# Antibody substitutions at the interface with a Streptomyces protein

The target was an Immunity protein 35 domain-containing protein from Streptomyces, possibly a single domain of it.

Target sequence: MSTSEHVDWQTTADALSALPVGARALVWVRRTDGRSREAVGWLLNAVVTAEGVMLLDGSSGVPLSLDPAGVHRLHVIRYR

Starting antibody Fv, numbered sequentially along each chain: VH: QVQLQQSGPGLVKPSGTLSLTCAVSGASWNVLARWSWVRQSPGRGLEWIGGILYNGSSRYSPSLKSRVTMSVDQPKNQFSLHLTSVTAADTAVYYCARLEFRTSYWGQGTLVTVSS VL: DIQLTQSPSSLSVSVGDRVTITCRASQAISNYFAWYQQKPGKAPKLLLYATDNRASGVPSRFSGSGSGTDFTLTISSLQPEDFATYYCQHTEGSYFFGGGTKVEIK

Backbone model:
């Protein structure tokens, strides 16, 4: 199990994409509201495939509201 | 199969705005993909303009950052390029692309000419 | 900003030759480094990623190496279909391309 911490989606995407095909991680998206207070975040599953990194939210498998503007931190927790 | 179809005008007046759109088919919605614009002119070879993730997070080439914006229209599976204040130096073939760590997919290219 | 300098800018070679193309970064970078092939009138095609991994369908005659500032693409025995321009690319953060190396048959 390994972890990394990122300040934006761009560096998170780079880190996930470089993992070996078949790797699995949790992505903990910590967010802030408009007053820099912590807001409801996201916990996503990531699976690294040959075609790219799949993100799944557990309900639909479609990450429809991954607003980049409110991101405080992203934690990548590789567990496989 | 991922397919990229470009659209937009091939002629832009100096000082105007270059606007191109790329329609994506065959792509998975759940992939953290980087959708990119790359251009190519005889004097500069391939030049990465910028990339945008499906969620709208973007990164632009530092040399173009002040004139460039990109956007994603998630319902239409489209992403767009806007380059402002164009000059003759912006004349190039413009490609949209999905540039992944292990794969790449490219549109057909659009020649954009900046001319009066 | 990372600048990538490819050399040589062009090569004139024969079928069967070993071809070596180099790319130098202006500062040390990670191994997140790619090579592309582009034939006239076509979009570029990914050959190698992460310095030394072949993309799907790329023949084994293409190989890569390097670290830090110096990266190399090698074609062990050039084939007629390998006429193309080759570009290096840094693929972490920003996605800068090198200036290209045109490989022509003698």

All structures and binding outcomes described here came from computational prediction, and none was measured.

## The heavy CDR3 and CDR2 loops

The first mutant, heavy Arg98Tyr/Phe101Asp, had far lower predicted affinity than the starting design, which served as the reference. In CDR3, Arg98 had hydrogen-bonded to the backbone of target Glu51, and Phe101 had rested against target helix residues Ser17 and Ala18. The mutant could not be placed reliably. Removing a positive charge and adding a negative one may have suited this acidic region poorly.

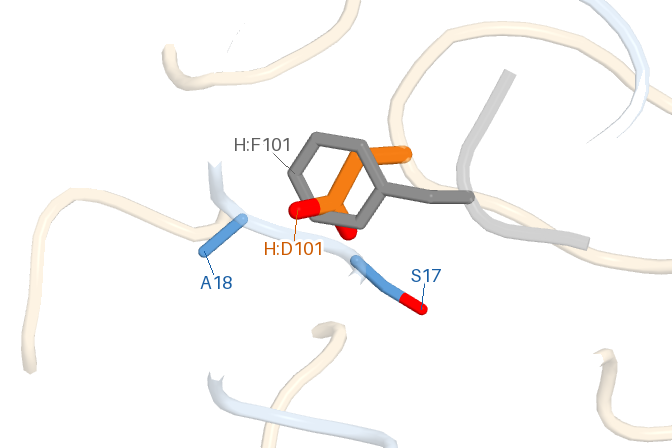
Heavy Phe101Asp near target Ser17 and Ala18, with the old side chain gray, the new one orange and target residues blue. Each close-up shows one of several predicted models, with close polar atoms joined by dashes; the text follows the consensus of the predictions, so the two can differ.

Heavy Arg59Pro/Glu100Arg also sharply reduced predicted binding. Arg59 in CDR2 had formed a salt bridge with target Asp8 and lain against Gln10, while Glu100 only grazed target Glu51 and Gly52. No dependable pose emerged, so backbone strain from proline and crowding by the new arginine both remained possible causes.

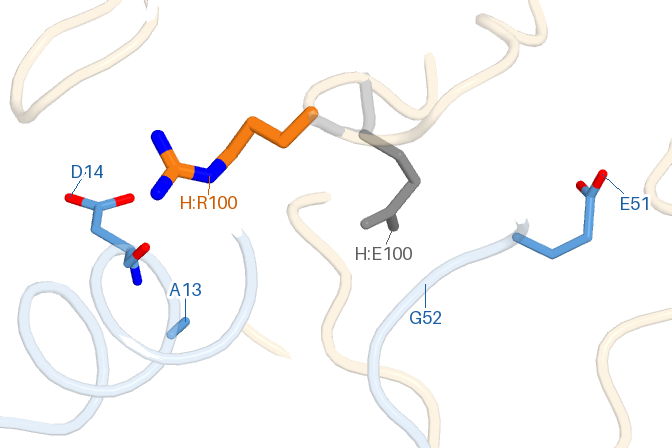
Heavy Glu100Arg laid onto the reference pose, with target Ala13, Asp14, Glu51 and Gly52.

Predicted affinity was higher for heavy Gly56Arg/Phe101Lys, which became the reference. Lys101 kept the packing on target Ser17 and Ala18 and added a salt bridge to Asp14, whereas position 56 still only brushed target Pro68. Heavy Arg59 also reached Asp14, and light Tyr32 gained a hydrogen bond to the target Ala18 backbone. Lysine's long aliphatic stem and charged tip plausibly fitted this helix, though its contribution was not isolated.

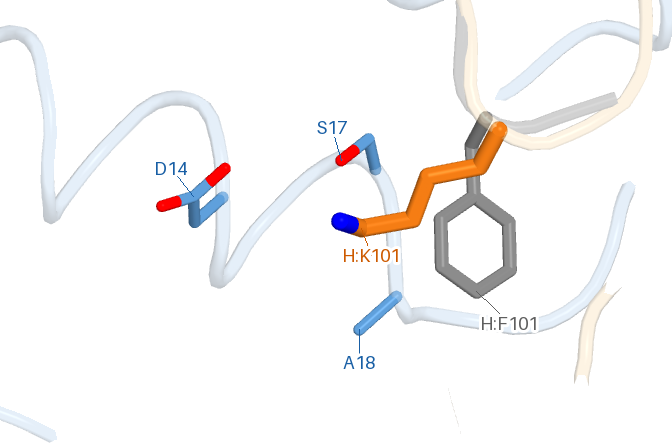
Heavy Phe101Lys with target Asp14, Ser17 and Ala18.

Heavy Leu53Val/Tyr105Phe was computed to be unfavorable. Leu53 in CDR2 had covered target Trp9, Gln10 and Ala13, but the shorter valine reached only Trp9. In CDR3, phenylalanine lacked the hydroxyl that had bonded to target Glu51. Heavy Asn55 also lost its hold on target Leu66, and new contacts nearby evidently did not compensate.

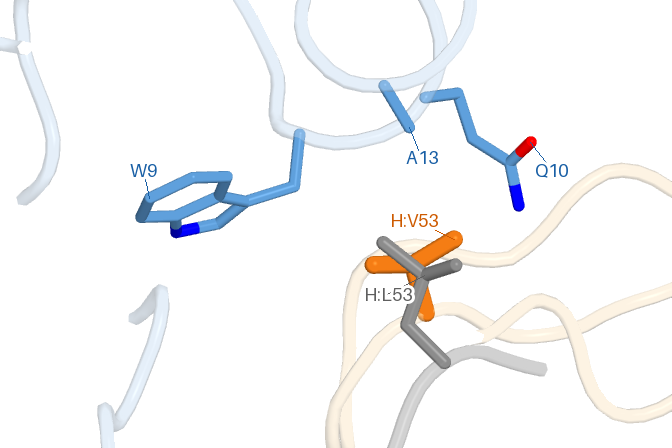
Heavy Leu53Val with target Trp9, Gln10 and Ala13.

With heavy Arg102Ile/Tyr105Ile, predicted affinity was lower. Arg102 had donated hydrogen bonds to the backbone of target Ser17 and Leu19, where the helix ends, and packed on Val21. Isoleucine could not supply those bonds and settled against target Ala50. Ile105 lost the bond to target Glu51, and the salt bridge from heavy Lys101 to Asp14 disappeared.

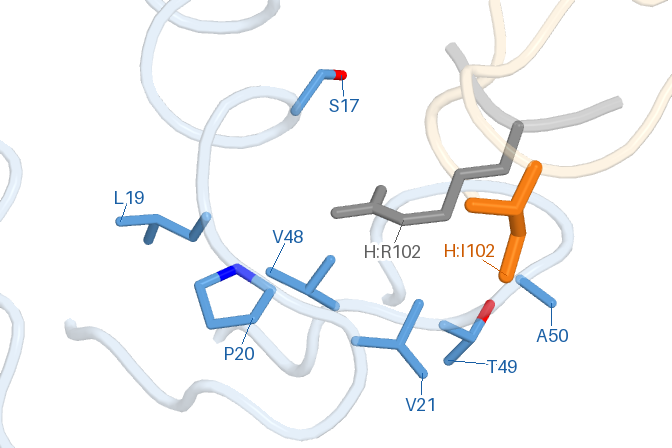
Heavy Arg102Ile among target Ser17, Leu19, Val21 and Ala50.

Predicted binding fell steeply for heavy Ser57His/Tyr105Lys. Histidine kept the serine's contacts with target Gln10 and Pro68 and added Trp9 and Leu66, but heavy Asn55 lost Leu66 and heavy Leu32 lost Trp9. The larger ring may have displaced its neighbors. Lys105, despite its complementary charge, made no lasting contact with target Glu51.

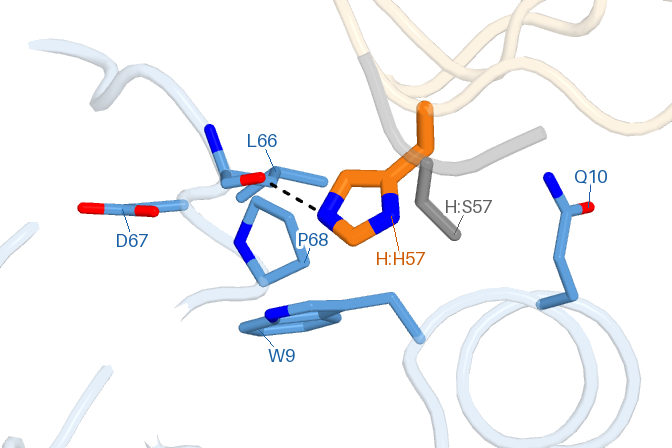
Heavy Ser57His with target Trp9, Gln10, Leu66 and Pro68.

## Heavy CDR1 and the neighboring loops

Heavy Arg34Met/Arg98Gln/Arg102Lys/Tyr105Phe was computed to be strongly unfavorable. Arg34 in CDR1 had engaged target Gln10 and Asp14, and the CDR3 residues had bonded to target Glu51, Ser17 and Leu19. So many polar contacts were altered together that, without a trustworthy pose, the loss could not be traced to any one substitution.

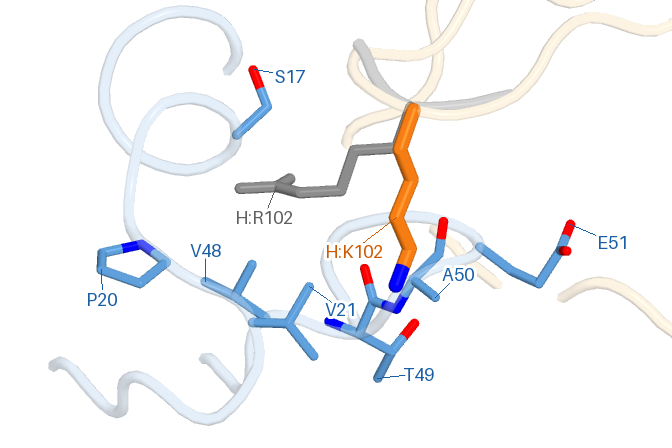
Heavy Arg102Lys laid onto the reference pose, near target Ser17, Val21, Ala50 and Glu51.

The mutant heavy Val31Asn/Leu32Ile/Asn55Trp/Arg102Lys had much lower predicted affinity. Lys102 preserved the arginine's contacts, and Asn31 merely skimmed the target. Ile32 bonded to the backbone of target strand residue Val53 but no longer reached Trp9. Trp55 gave up the asparagine's packing on target Trp9 and Leu66 and its bond to the Leu66 backbone, suggesting that the indole was too large there.

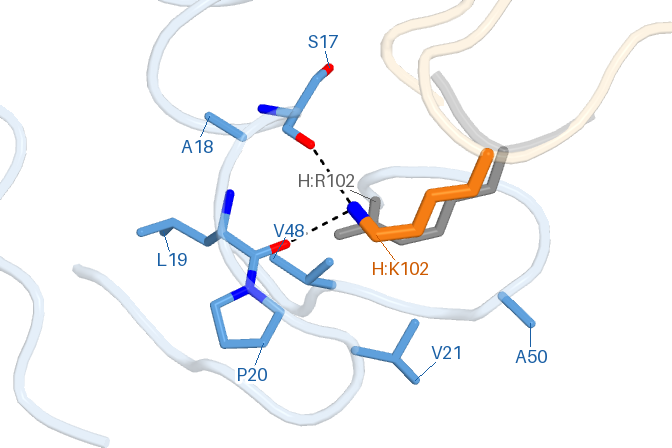
Heavy Arg102Lys with target Ser17, Leu19 and Val21.

Heavy Ser57Thr/Thr103Val reduced predicted binding. Threonine retained the serine's contacts with target Gln10 and Pro68, and Val103 in CDR3 packed on target Glu51, which had scarcely been touched from that position. Heavy Leu32 lost target Ala13 and light Glu92 lost Asp14, but the contacts offered no clear explanation.

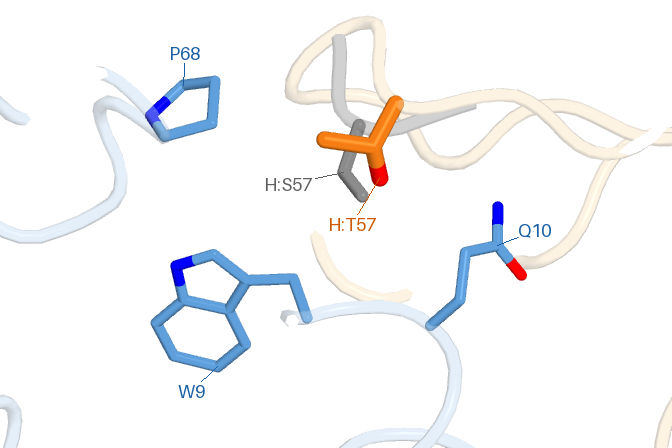
Heavy Ser57Thr with target Trp9, Gln10 and Pro68.

For heavy Leu32Ile/Leu53Val/Glu100Lys/Tyr105Ser, predicted affinity was far lower. Both β-branched replacements lost target Trp9, and heavy Val53 also lost Ala13. Lys100 bonded to the backbone of target Glu51, while Ser105 no longer reached that residue. The pose shifted and heavy Asn55 left target Leu66, consistent with the leucines having helped seat the antibody against the helix.

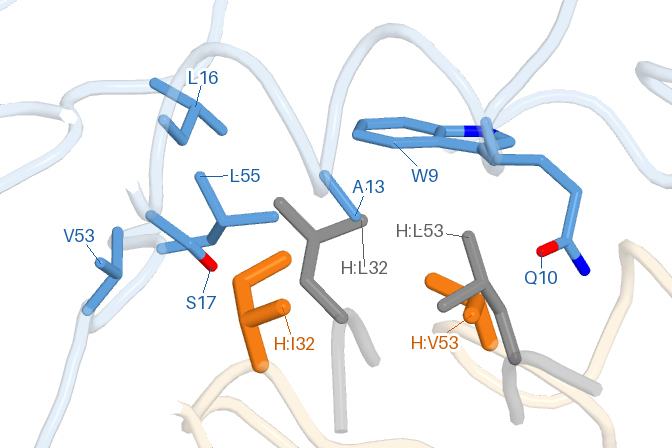
Heavy Leu32Ile and Leu53Val with target Trp9, Gln10, Ala13, Val53 and Leu55.

## Heavy CDR2 and the light-chain edge

Heavy Asn55Arg with light Tyr95Ser greatly reduced predicted binding. Like tryptophan before it, arginine at heavy 55 failed to settle against target Trp9 and Leu66, perhaps being too long and too charged for that nonpolar patch. In light CDR3, serine lost the tyrosine's hydrogen bond to target Asp14, and heavy Arg59 lost its salt bridge to the same residue.

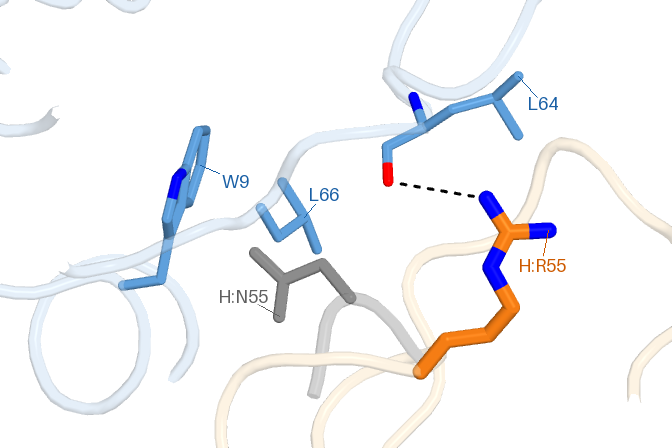
Heavy Asn55Arg near target Trp9, Leu64 and Leu66.

The computed effect of heavy Arg56Thr/Tyr105Asp was very unfavorable. Thr56 packed on target Leu66, but heavy Asn55 stopped doing so, and heavy Ser57 lost target Pro68. Asp105 forfeited the hydrogen bond to target Glu51 and may have been repelled by its like charge.

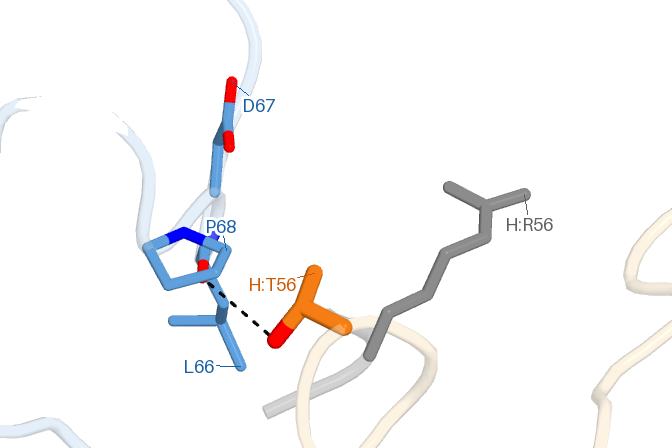
Heavy Arg56Thr with target Leu66, Asp67 and Pro68.

Predicted affinity was much lower with heavy Asn30Gly/Leu53His, and the model found no convincing pose. Asn30 in CDR1 had only lightly touched target Val53 and Met54 in this reference, although glycine could have loosened the loop. Histidine put a polar ring where leucine had packed on target Trp9, Gln10 and Ala13, another possible cause.

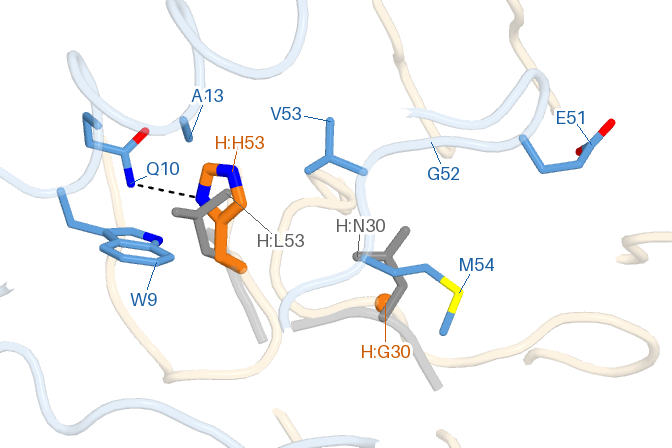
Heavy Leu53His and Asn30Gly with target Trp9, Gln10, Ala13, Val53 and Met54.

Heavy Arg59Lys/Glu100Asp with light Glu92Asp/Gly93Arg left predicted binding essentially unchanged. Lys59 stayed on target Gln10 but lost the salt bridges to Asp8 and Asp14, and Asp100 remained marginal. In light CDR3, Asp92 put a like charge close to target Asp14, while Arg93 kept the backbone hydrogen bond to it. The heavy Arg59 salt bridges thus seemed dispensable in this combination. The reference was retained.

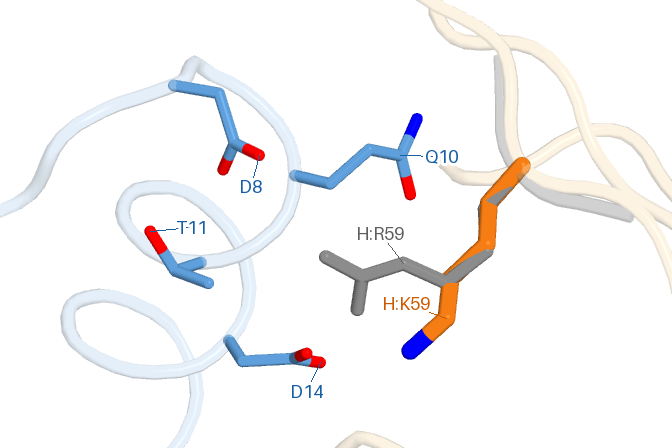
Heavy Arg59Lys with target Asp8, Gln10, Thr11 and Asp14.

Heavy Arg34Trp/Asn55Ile/Arg56Pro with light Gly93Ser improved predicted binding and became the reference. Ile55 traded the asparagine's hydrogen bond for packing across target Trp9, Leu66 and Pro68, and Pro56 also lay against Pro68. Trp34 packed on target Gln10 in place of the arginine's polar bonds, while light Ser93 lost the backbone bond to Asp14. The backbone bond to Gln10 passed from heavy Ser57 to Ser58, and heavy Arg98 gained a salt bridge with target Glu51. A closer nonpolar fit probably outweighed the lost bonds, but no substitution could be credited alone.

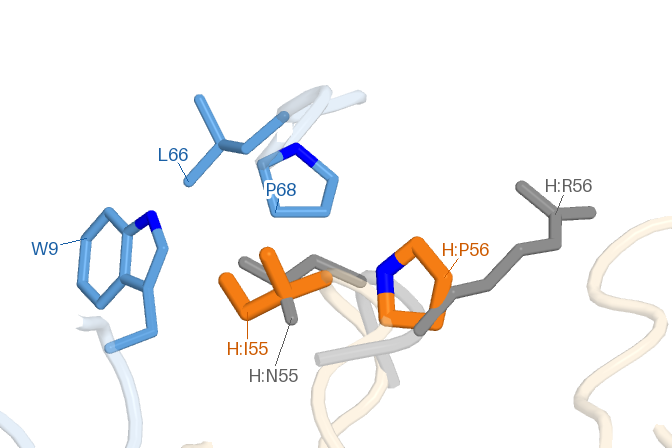
Heavy Asn55Ile and Arg56Pro with target Trp9, Leu66 and Pro68.

## Around the target helix

Predicted affinity was about the same for heavy Ser58Gly with light Tyr32Phe, and neither substitution was kept at this step. Position 58 bonded to target Gln10 through its backbone, which glycine preserved. In light CDR1, Phe32 lost the hydrogen bond to the target Ala18 backbone but still packed on that residue, suggesting that the ring mattered more than the hydroxyl.

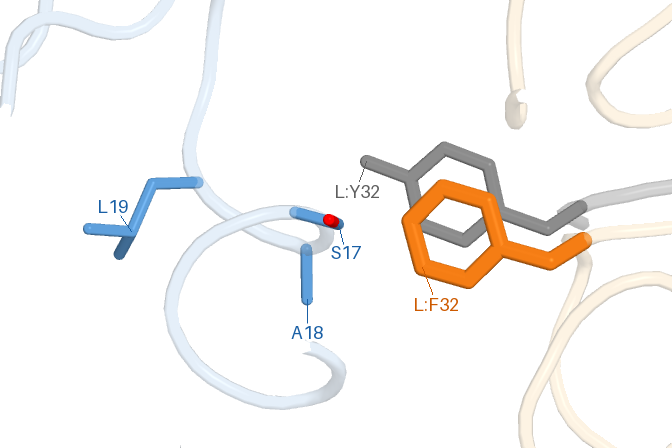
Light Tyr32Phe with target Ser17, Ala18 and Leu19.

Heavy Glu100Gly with light Tyr32Phe gave higher predicted affinity, and this mutant became the reference. Phe32 again packed on target Ala18. Gly100 gave up the glutamate's contact with target Gly52, but heavy Lys101 regained Ala18 and heavy Arg102 its bond to the Ser17 backbone. The preceding neutral result pointed toward Glu100Gly without isolating it. Removing the side chain may have let CDR3 settle, which would also fit the poor mutants carrying arginine or lysine there and the neutral one with aspartate.

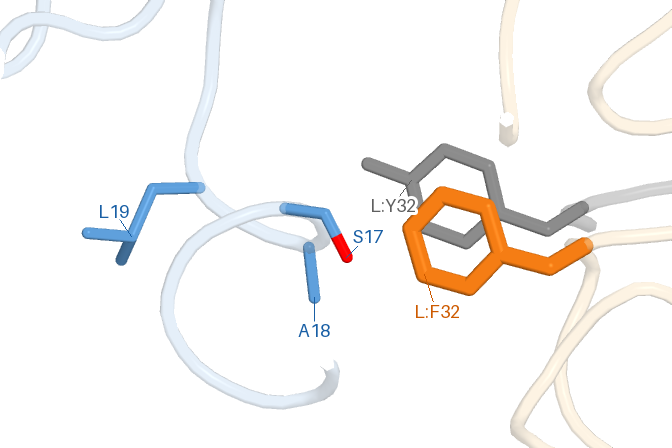
Light Tyr32Phe beside target Ser17, Ala18 and Leu19.

Heavy Leu32Trp/Leu53Val/Ser57Ile/Ser58Met markedly reduced predicted binding. Trp32 kept the backbone bond to target Val53, but its packing moved from Val53 and Leu55 toward Trp9 and Gln10. Heavy Val53 lost steady contact, Ile57 turned from target Gln10 to Trp9 and Pro68, and Met58 lost its bond to Gln10. Heavy Trp34 and Arg59 also left Gln10, a disruption that a restored salt bridge from heavy Lys101 to target Asp14 apparently could not offset.

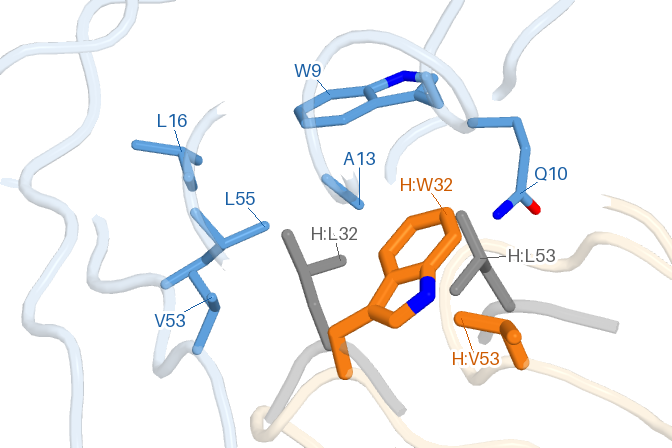
Heavy Leu32Trp and Leu53Val with target Trp9, Gln10, Ala13, Val53 and Leu55.

## The interface as a whole

The best design carried heavy Arg34Trp/Asn55Ile/Gly56Pro/Glu100Gly/Phe101Lys and light Tyr32Phe/Gly93Ser. Its predicted affinity was far higher than that of the starting design, and its interface was modelled with confidence.

Final sequence: VH: QVQLQQSGPGLVKPSGTLSLTCAVSGASWNVLAWWSWVRQSPGRGLEWIGGILYIPSSRYSPSLKSRVTMSVDQPKNQFSLHLTSVTAADTAVYYCARLGKRTSYWGQGTLVTVSS VL: DIQLTQSPSSLSVSVGDRVTITCRASQAISNFFAWYQQKPGKAPKLLLYATDNRASGVPSRFSGSGSGTDFTLTISSLQPEDFATYYCQHTESSYFFGGGTKVEIK

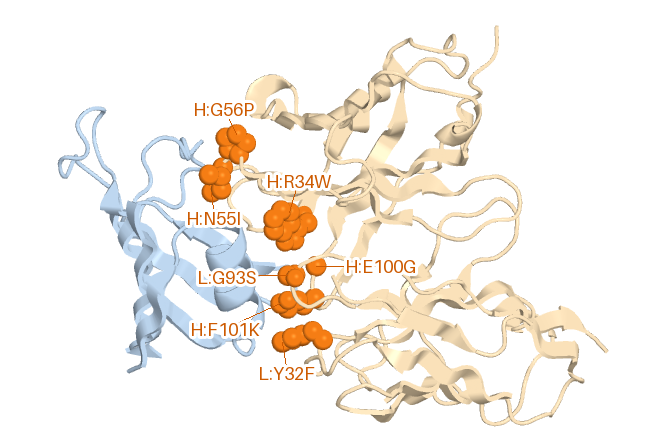
The final complex, with the target pale blue, the antibody pale orange and side chains that differ from the start as orange spheres.

The predictions favored moderately sized nonpolar side chains around target Trp9: leucine at heavy 32 against Ala13, Val53 and Leu55, leucine at heavy 53 against Trp9 and Ala13, and isoleucine and proline at heavy 55 and 56 against the Leu66 to Pro68 loop. Heavy Asn30 and Leu32 paired with the backbone of the target strand, while heavy Trp34, Ser57, Ser58 and Arg59 surrounded target Gln10.

Elsewhere, the favored pattern was long, basic or hydrogen-bonding side chains: heavy Arg59 for target Asp14, Arg98 and Tyr105 for Glu51, Lys101 along Ser17 and Ala18, and Arg102 for the exposed backbone at the helix end. Glycine at heavy 100 and an aromatic ring at light 32 accompanied these.

The predictions argued against replacing heavy Leu32, Leu53, Arg98, Arg102 or Tyr105, enlarging Ser57, placing tryptophan or arginine at heavy 55, or putting aspartate at heavy 101. Every such change was tested alongside others, so these preferences remained inferences from combined substitutions.